Designing a minibinder for the chloroplast ATP synthase delta chain

How can a small protein cover a surface that mixes acidic side chains, exposed hydrocarbon and the open edge of a strand? Covering hydrocarbon is usually favorable, but each polar group taken out of water needs a new partner. This site on the chloroplast ATP synthase delta chain of green algae (Chlorophyta) posed that problem.

Target sequence: MLAAKSIAGPRAFKASAVRAAPKAGRRTVVVMARKNEVSESYAKALVELADEKGKLEAVHADVDAVAGLMKENAKLSALIMNPVVESDKKRAVLAKIAKEAGFQQYTINWLNLLVEKDRLSLVPEICECFEDLYCQMTDTQVATLRSAVKLEQEQQFLIAKKLQELTGSKNIKLKPVIDSSLIAGFVVEYGSSQIDLSVRGQIERVADQLTKEMTAKLS

Starting 90-residue minibinder: MSEMEKIIKEAIKFAKLARKFVLENGFSISQYLDKTVEKKGKEYKYYIYIYIDKDGDFLVKAYKGLNADEKFFEKFKKKLEKEFEKRILQ

This is the structural model for those sequences.
């Protein structure tokens, strides 16, 4: 028969995540215990554990889901961050979310730790730190594809290919976002850079140029 | 046809295109998709994470948003995973 499909028989339902252990971190705990440094410590603990157990991609997906829920749901966010709300109630709400979503046990244990240590107010920051560490460890370039209307899938892959050529990254993470304020066109945000091909961006550039010209004439 | 089937079909289309693309170009790609399903005048949000590595191996996970129908989500998750096994590996 024609295809050697058994040769390509992928391990199919598991991602081949980065297996390299990070260098031993020693200075991640700072004596001043600033909020960013505490958040980094919790994120690093989860990233390293998930990588060691071969579950890094699955835990990364769970952390993205947590971040999304906190961002979208102001009532959930307010409940979780309210210090007057009992820890048992916070734990029960998070347990229900985790069960329904099928979170990895490492993610569940990590959320319970945050409840126990009264650190749930840091969850948005911790998720950001996790993303940063994940991207560093897996050589991932995140690209936010902001567009006035939904981009076709082929367009998204062409953008991903171009970004991979520019950055040399081993992994491209796409985040499509609809933003009607662009009027038309799209913006690609990656790292600290962006490429603005929107109608809104063109209008802003023309307005800025006119302001410069008027200011130069008056001076 | 159904909202569930439309969502699964779209996710499969993305995954197939992504898999072809990563195999041709030698890098991994992931996307986090949000979908809204309307039933009886109420909106339910669902999220799909898809990761395809450079070797063509994949990970798919589904998450439910706030107020999502638990019975619908269980059927959706099960069917999504079954369709990925069946159609991406074929």
């Amino acid at each position: 028969m024609l295809a050697a499909k058994s040769i390509a028989g992928p391990r199919a339902f598991k991602a081949s995540a980065v297996r390299a252990a990070p260098k031993a971190g020693r200075r991640t705990v700072v004596v001043m215990a600033r909020k960013n440094e505490v958040s980094e410590s919790y994120a690093k603990a989860l990233v390293e554990l998930a990588d060691e157990k071969g579950k890094l991609e699955a835990v990364h997906a769970d952390v993205d889901a947590v971040a999304g829920l906190m961002k979208e749901n102001a009532k959930l966010s307010a409940l979780i961050m309210n210090p007057v709300v009992e820890s048992d109630k916070k734990r029960a709400v998070l347990a229900k979310i985790a069960k329904e979503a099928g979170f990895q046990q490492y993610t569940i244990n990590w959320l319970n730790l945050l409840v126990e240590k009264d650190r749930l107010s840091l969850v948005p920051e911790i998720c950001e730190c996790f993303e940063d560490l994940y991207c560093q460890m897996t050589d991932t370039q995140v690209a936010t594809l902001r567009s006035a209307v939904k981009l076709e899938q082929e367009q998204q892959f062409l953008i991903a290919k171009k970004l991979q050529e520019l950055t040399g990254s081993k992994n491209i993470k796409l985040k499509p976002v609809i933003d009607s304020s662009l009027i038309a066109g799209f913006v690609v945000e990656y790292g600290s850079s962006q490429i603005d091909l929107s109608v809104r961006g063109q209008i802003e550039r023309v307005a800025d140029q006119l302001t410069k010209e008027m200011t130069a004439k008056l001076s | 046809m159904s909202e569930m089937e439309k969502i699964i079909k779209e996710a499969i289309k993305f995954a197939k295109l992504a898999r072809k693309f990563v195999l041709e170009n030698g890098f991994s790609i992931s996307q986090y998709l949000d979908k809204t399903v309307e039933k009886k005048g109420k909106e339910y949000k669902y999220y799909i994470y898809i990761y395809i590595d450079k070797d063509g191996d994949f990970l798919v996970k589904a998450y439910k948003g706030l107020n999502a129908d638990e019975k619908f989500f269980e059927k959706f998750k099960k069917k999504l995973e079954k369709e990925f096994e069946k159609r991406i590996l074929q």

In the starting model, the binder's first helix lay over target F157, and its first strand paired with the target backbone at K170, I172 and L174. Its other strands faced a helical surface bearing target E57, D62, E72 and E100. All structures and outcomes here were computed, and none was checked by experiment.

The first mutant carried E43K, reversing a charge on the binder's second strand, where the glutamate had no lasting target contact. The predicted effect was positive, and the replacement was kept. The lysine found no partner either. Binder L66 gained contacts with target L76 and I97, but nothing at position 43 explained the gain.

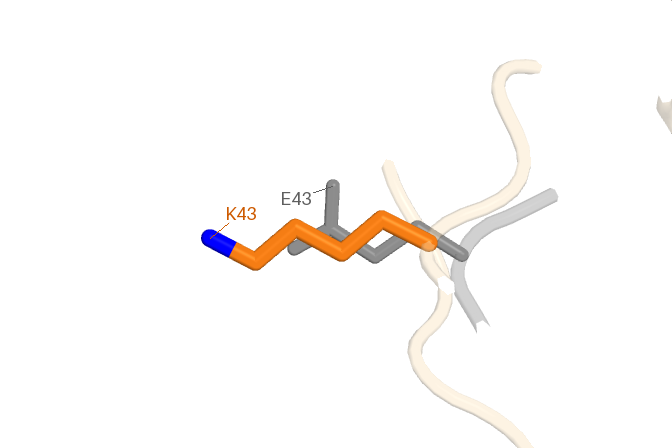
E43K is shown with the old side chain gray and the new one orange; target residues, blue in close-ups, are too distant to appear. Dashes in these pictures mark polar contacts in a single prediction; only those that persist from model to model count as bonds in the text.

Y49H replaced a second-strand tyrosine that hydrogen bonded to target E57 and H60 and rested against H60 and A61. This mutant ranked far lower than the best design so far. Histidine retained only the contact with A61, probably because it was too short to reach the tyrosine's polar partners.

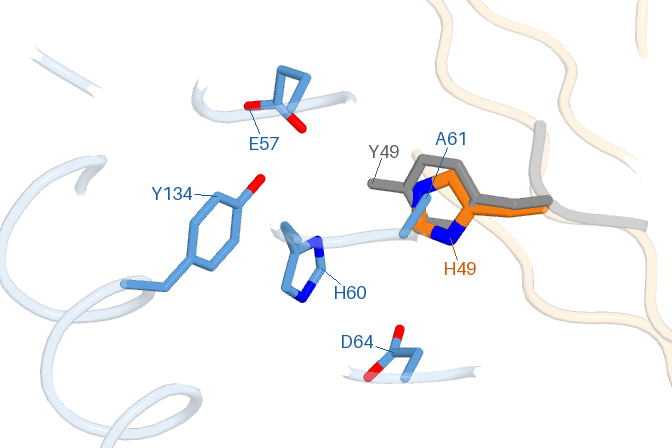
Y49H is shown with target E57, H60, A61, D64 and Y134.

On the first strand, Q31E changed a glutamine that hydrogen bonded to target Q156 and lay against L174 and P176. The replacement was expected to reduce affinity. Glutamate preserved the packing but lost the hydrogen bond. The two side chains are nearly alike in shape, so the amide's ability to donate a hydrogen bond may have mattered.

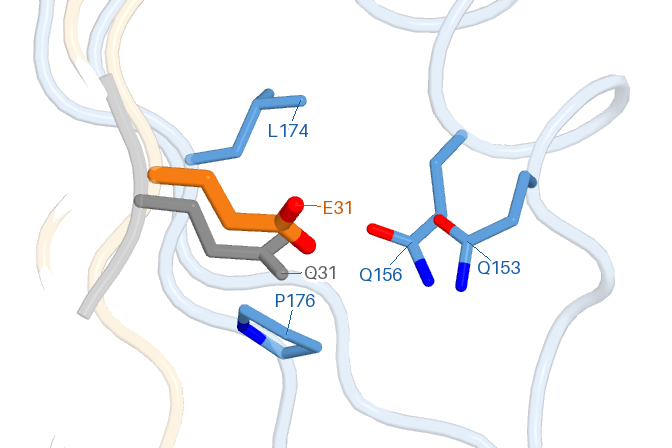
Q31E is shown with target Q153, Q156, L174 and P176.

L59Q altered a third-strand leucine that sat against target E57 and A58. By the model, the mutant was much less likely to bind. Glutamine only grazed those residues, suggesting that the alanine methyl group and the glutamate's hydrocarbon stem were better covered by a nonpolar side chain.

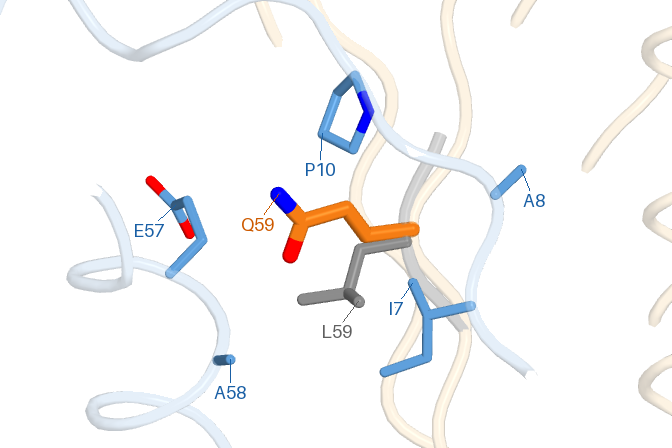
L59Q is shown with target residues including E57 and A58.

The next mutant combined K13T and L66H. Binder K13, in the first helix, brushed target Q153, while L66, on the third strand, touched target L76 and I97. The pair came out behind in the prediction. Threonine stayed at the margin, and histidine hydrogen bonded to target N73 in place of the leucine's contacts. Lost hydrophobic packing was a plausible cause, though neither replacement was tested alone.

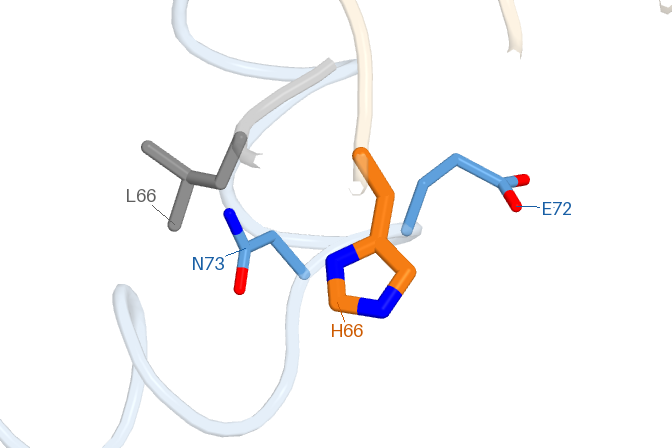
L66H is shown with target E72 and N73, with the old binder laid onto the new pose.

E10D, A18G and F21V all fell in the first helix. Binder E10 formed a salt bridge with target K150, A18 touched target F157, and F21 covered target F157 and K161. The mutant ranked higher and became the best design so far. Aspartate kept the salt bridge and added a backbone hydrogen bond to target Q153, valine kept both packing partners, and glycine hardly reached F157. Binder K13 also gained a salt bridge with target E154. Smaller side chains may have let the helix settle differently, but the credit could not be divided.

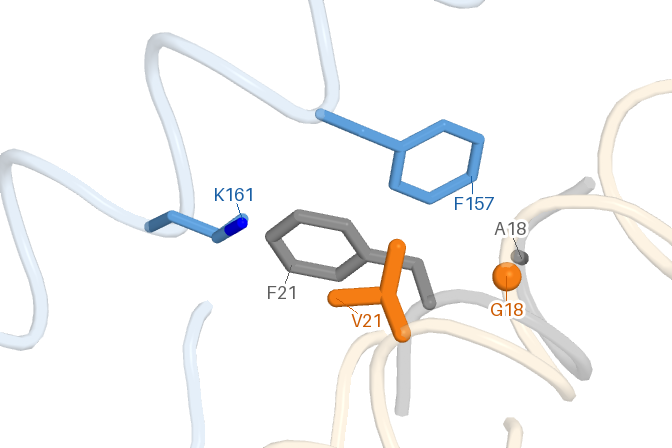
F21V and A18G are shown with target F157 and K161.

K61P and Y63L on the third strand came with K77E in the second helix. Binder K61 paired with target D62 and hydrogen bonded to the G102 backbone. Binder Y63 nestled among target A61, D62, A65, A101 and F103, hydrogen bonding to the first two, while binder K77 skimmed target E100 to G102. The predicted effect was strongly negative. Proline had no steady contact, leucine only grazed target A101, and glutamate touched target M1. Stripping the network around D62 was the likely cost, and proline may also have disturbed the strand.

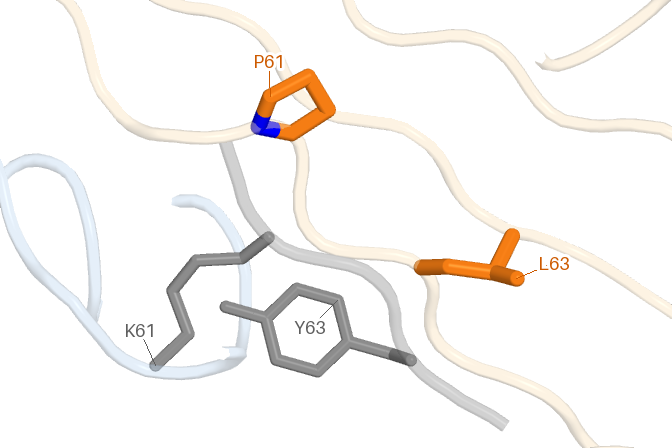
Y63L and K61P are shown with the old binder laid onto the new pose and no target residue near enough to draw.

Another mutant joined L59M, L66F and E74D. Binder L59 lay against target E57 and A58, L66 now touched target N73, and E74, in the second helix, brushed target E100. The ranking was essentially unchanged, and the replacements were not kept. Methionine and phenylalanine held the same partners as the leucines, and aspartate had none. Other nonpolar side chains could apparently do the leucines' work.

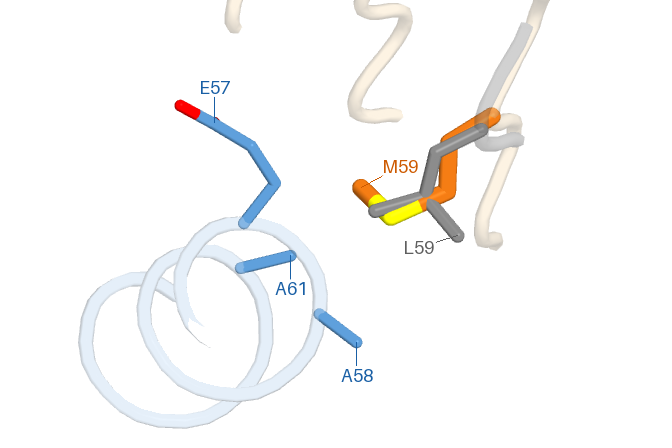
L59M is shown with target E57, A58 and A61.

V37I enlarged a first-strand valine that had no steady target contact. It was expected to enhance affinity and was carried forward. Isoleucine also stayed off the target. Elsewhere, binder K77 gained a hydrogen bond to the target E100 backbone, and target E72 lost both a repulsive neighbor, binder D34, and a salt bridge to binder K45. Any benefit seemed indirect.

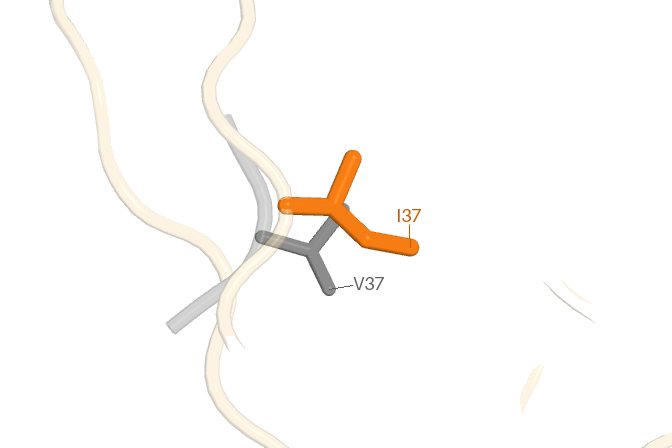
V37I is shown with no target residue near enough to draw.

K61S changed only the lysine that linked target D62 and the G102 backbone. This mutant ranked lower. Serine made neither interaction and scarcely reached target A61, and the binder shifted on the target. A long, positive side chain appeared to suit this acidic spot.

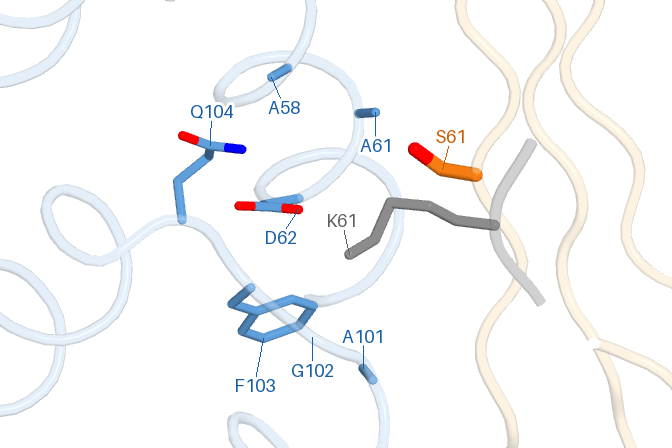
K61S is shown with target residues including A61, D62 and G102.

Y51F removed the hydroxyl from a second-strand tyrosine resting on target E57. It came out far behind in the prediction, and the binder could no longer be placed reliably. A polar group may be needed beside that glutamate, although the tyrosine's contacts did not explain so large a loss.

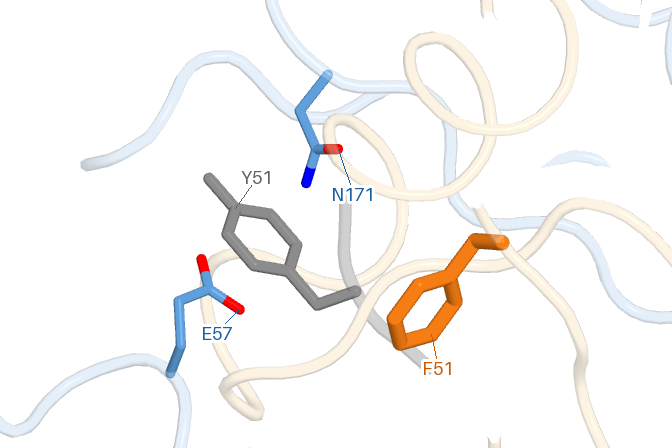
Y51F is shown with target E57 and N171, with the mutant laid onto the earlier pose.

D10E and Q31A came together. Binder D10 at this stage hydrogen bonded to target Q153, and Q31 still engaged target Q156, L174 and P176. The predicted effect was negative. Glutamate restored the salt bridge with target K150, but alanine kept only a faint contact with L174. The loss of the Q156 hydrogen bond echoed Q31E, though D10E may have contributed.

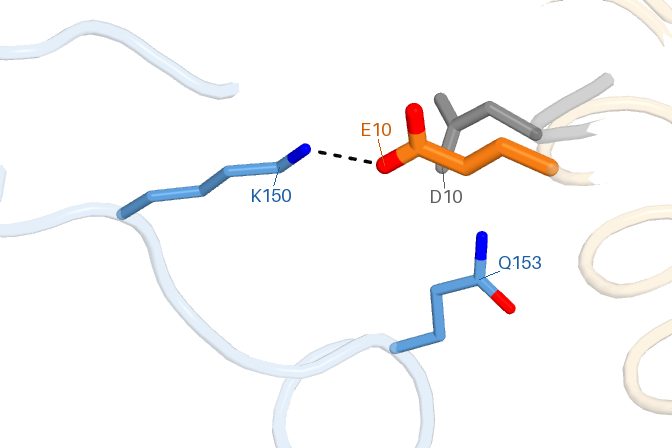
D10E is shown with target K150 and Q153.

Y32M was paired with D53N. Binder Y32, on the first strand, hydrogen bonded to the backbone of target A61 and A65 and touched A61 and D64, while binder D53, on the second strand, had no lasting contact. By the model, this mutant was more likely to bind, and it became the best design so far. Methionine lay against target D64 and A65 without hydrogen bonds, and asparagine remained free. Either a more flexible fit or less negative charge facing an acidic surface could have helped.

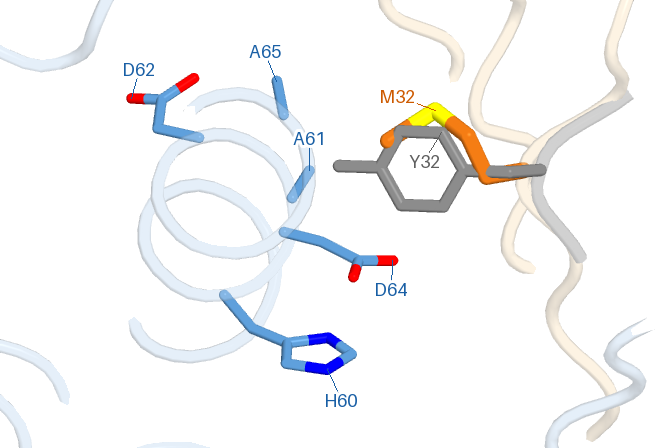
Y32M is shown with target H60, A61, D62, D64 and A65.

S28L, Y63M and K64L spanned the first and third strands. Binder S28 paired with the backbone of target K170 and I172 and hydrogen bonded to N171, Y63 held its network around target D62, and K64 formed a salt bridge with target E100. Together they were expected to reduce affinity sharply. No dependable arrangement of the complex emerged, perhaps because several polar side chains were lost at once.

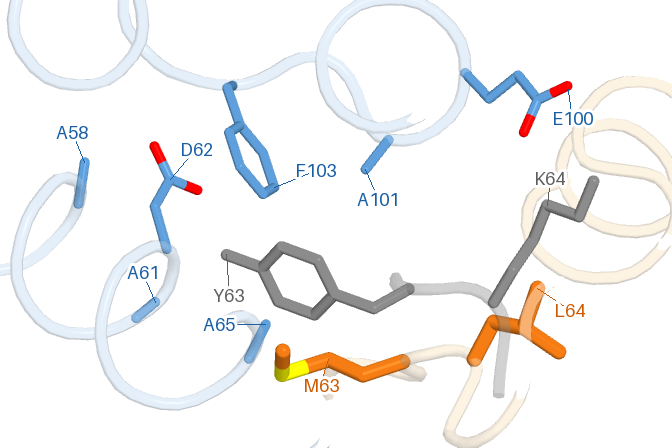
Y63M and K64L are shown on the earlier pose with target residues including D62, E100 and F103.

Y51H and K61R replaced the tyrosine against target E57 and the lysine that engaged target A58, D62 and G102. The mutant came out about level in the prediction and was not adopted. Histidine still touched E57, and arginine preserved the salt bridge and backbone hydrogen bond. This was consistent with a preference for a polar ring at binder position 51 and a long cation at 61.

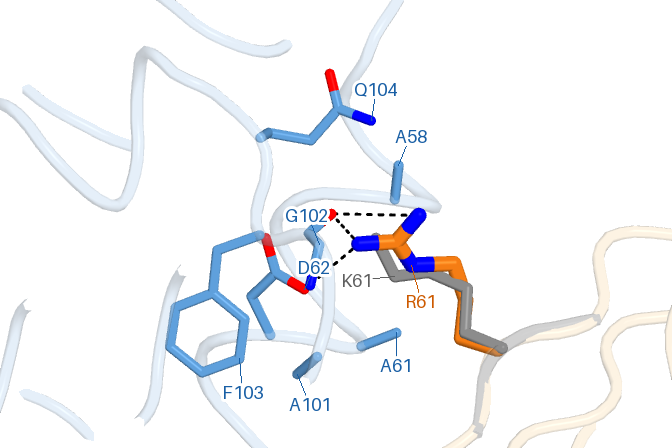
K61R is shown with target residues including A58, A61, D62 and G102.

F14S, S28Y and Y49W were also combined. Binder F14, in the first helix, lay on target Q153 and F157, S28 bonded to target K170, N171 and I172, and Y49 hydrogen bonded to target E57 and H60. The mutant ranked far lower, and its placement was too uncertain to assign contacts. Uncovering F157 or crowding the sheet with larger rings could each have been responsible.

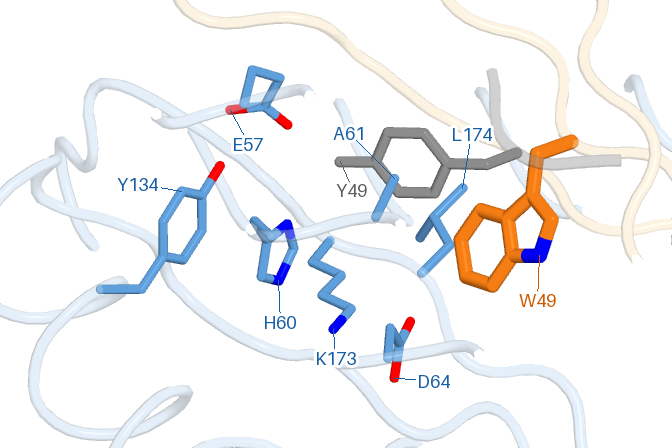
Y49W is shown on the earlier pose with target residues including E57, H60 and A61.

The best design overall carried E10D, A18G, F21V, Y32M, V37I, E43K and D53N. It ranked far higher than the start, and its interface was predicted with confidence.

Final sequence: MSEMEKIIKDAIKFAKLGRKVVLENGFSISQMLDKTIEKKGKKYKYYIYIYINKDGDFLVKAYKGLNADEKFFEKFKKKLEKEFEKRILQ

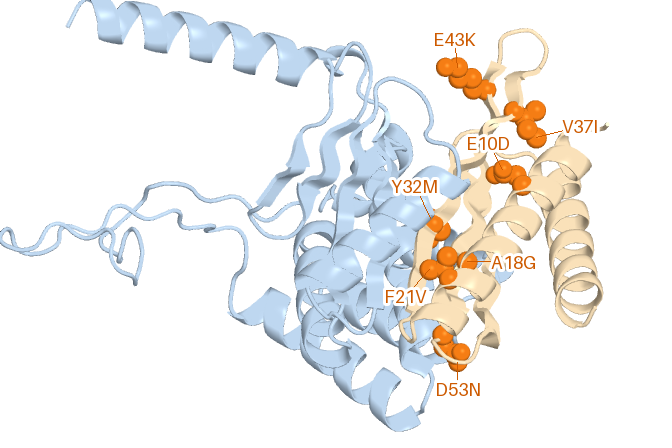
The final complex is shown with the target pale blue, the binder pale orange and the side chains that differ from the start as orange spheres.

Taken together, the predictions favored a binder that paired with the target's strand through the backbone of positions 28 and 30 and surrounded target F157 with nonpolar side chains at 14, 17, 21 and 29, with valine sufficient at 21. Nearby, they favored glutamine at binder position 31 as a partner for target Q156.

Against the acidic helical surface, they favored tyrosine at binder position 49, a ring with a polar group at 51, leucine or methionine at 59, and lysine or arginine at 61. Binder Y63 and K64 were also closely engaged, though they were only changed alongside other residues. The changes to avoid, by the model, were shortening the side chains at 49 or 61, removing the polar group at 51, putting an amide at 59 and giving up the amide at 31. The predicted gains all left these positions intact and came from mutants with smaller side chains in the first helix, methionine at 32 or replacements away from the interface.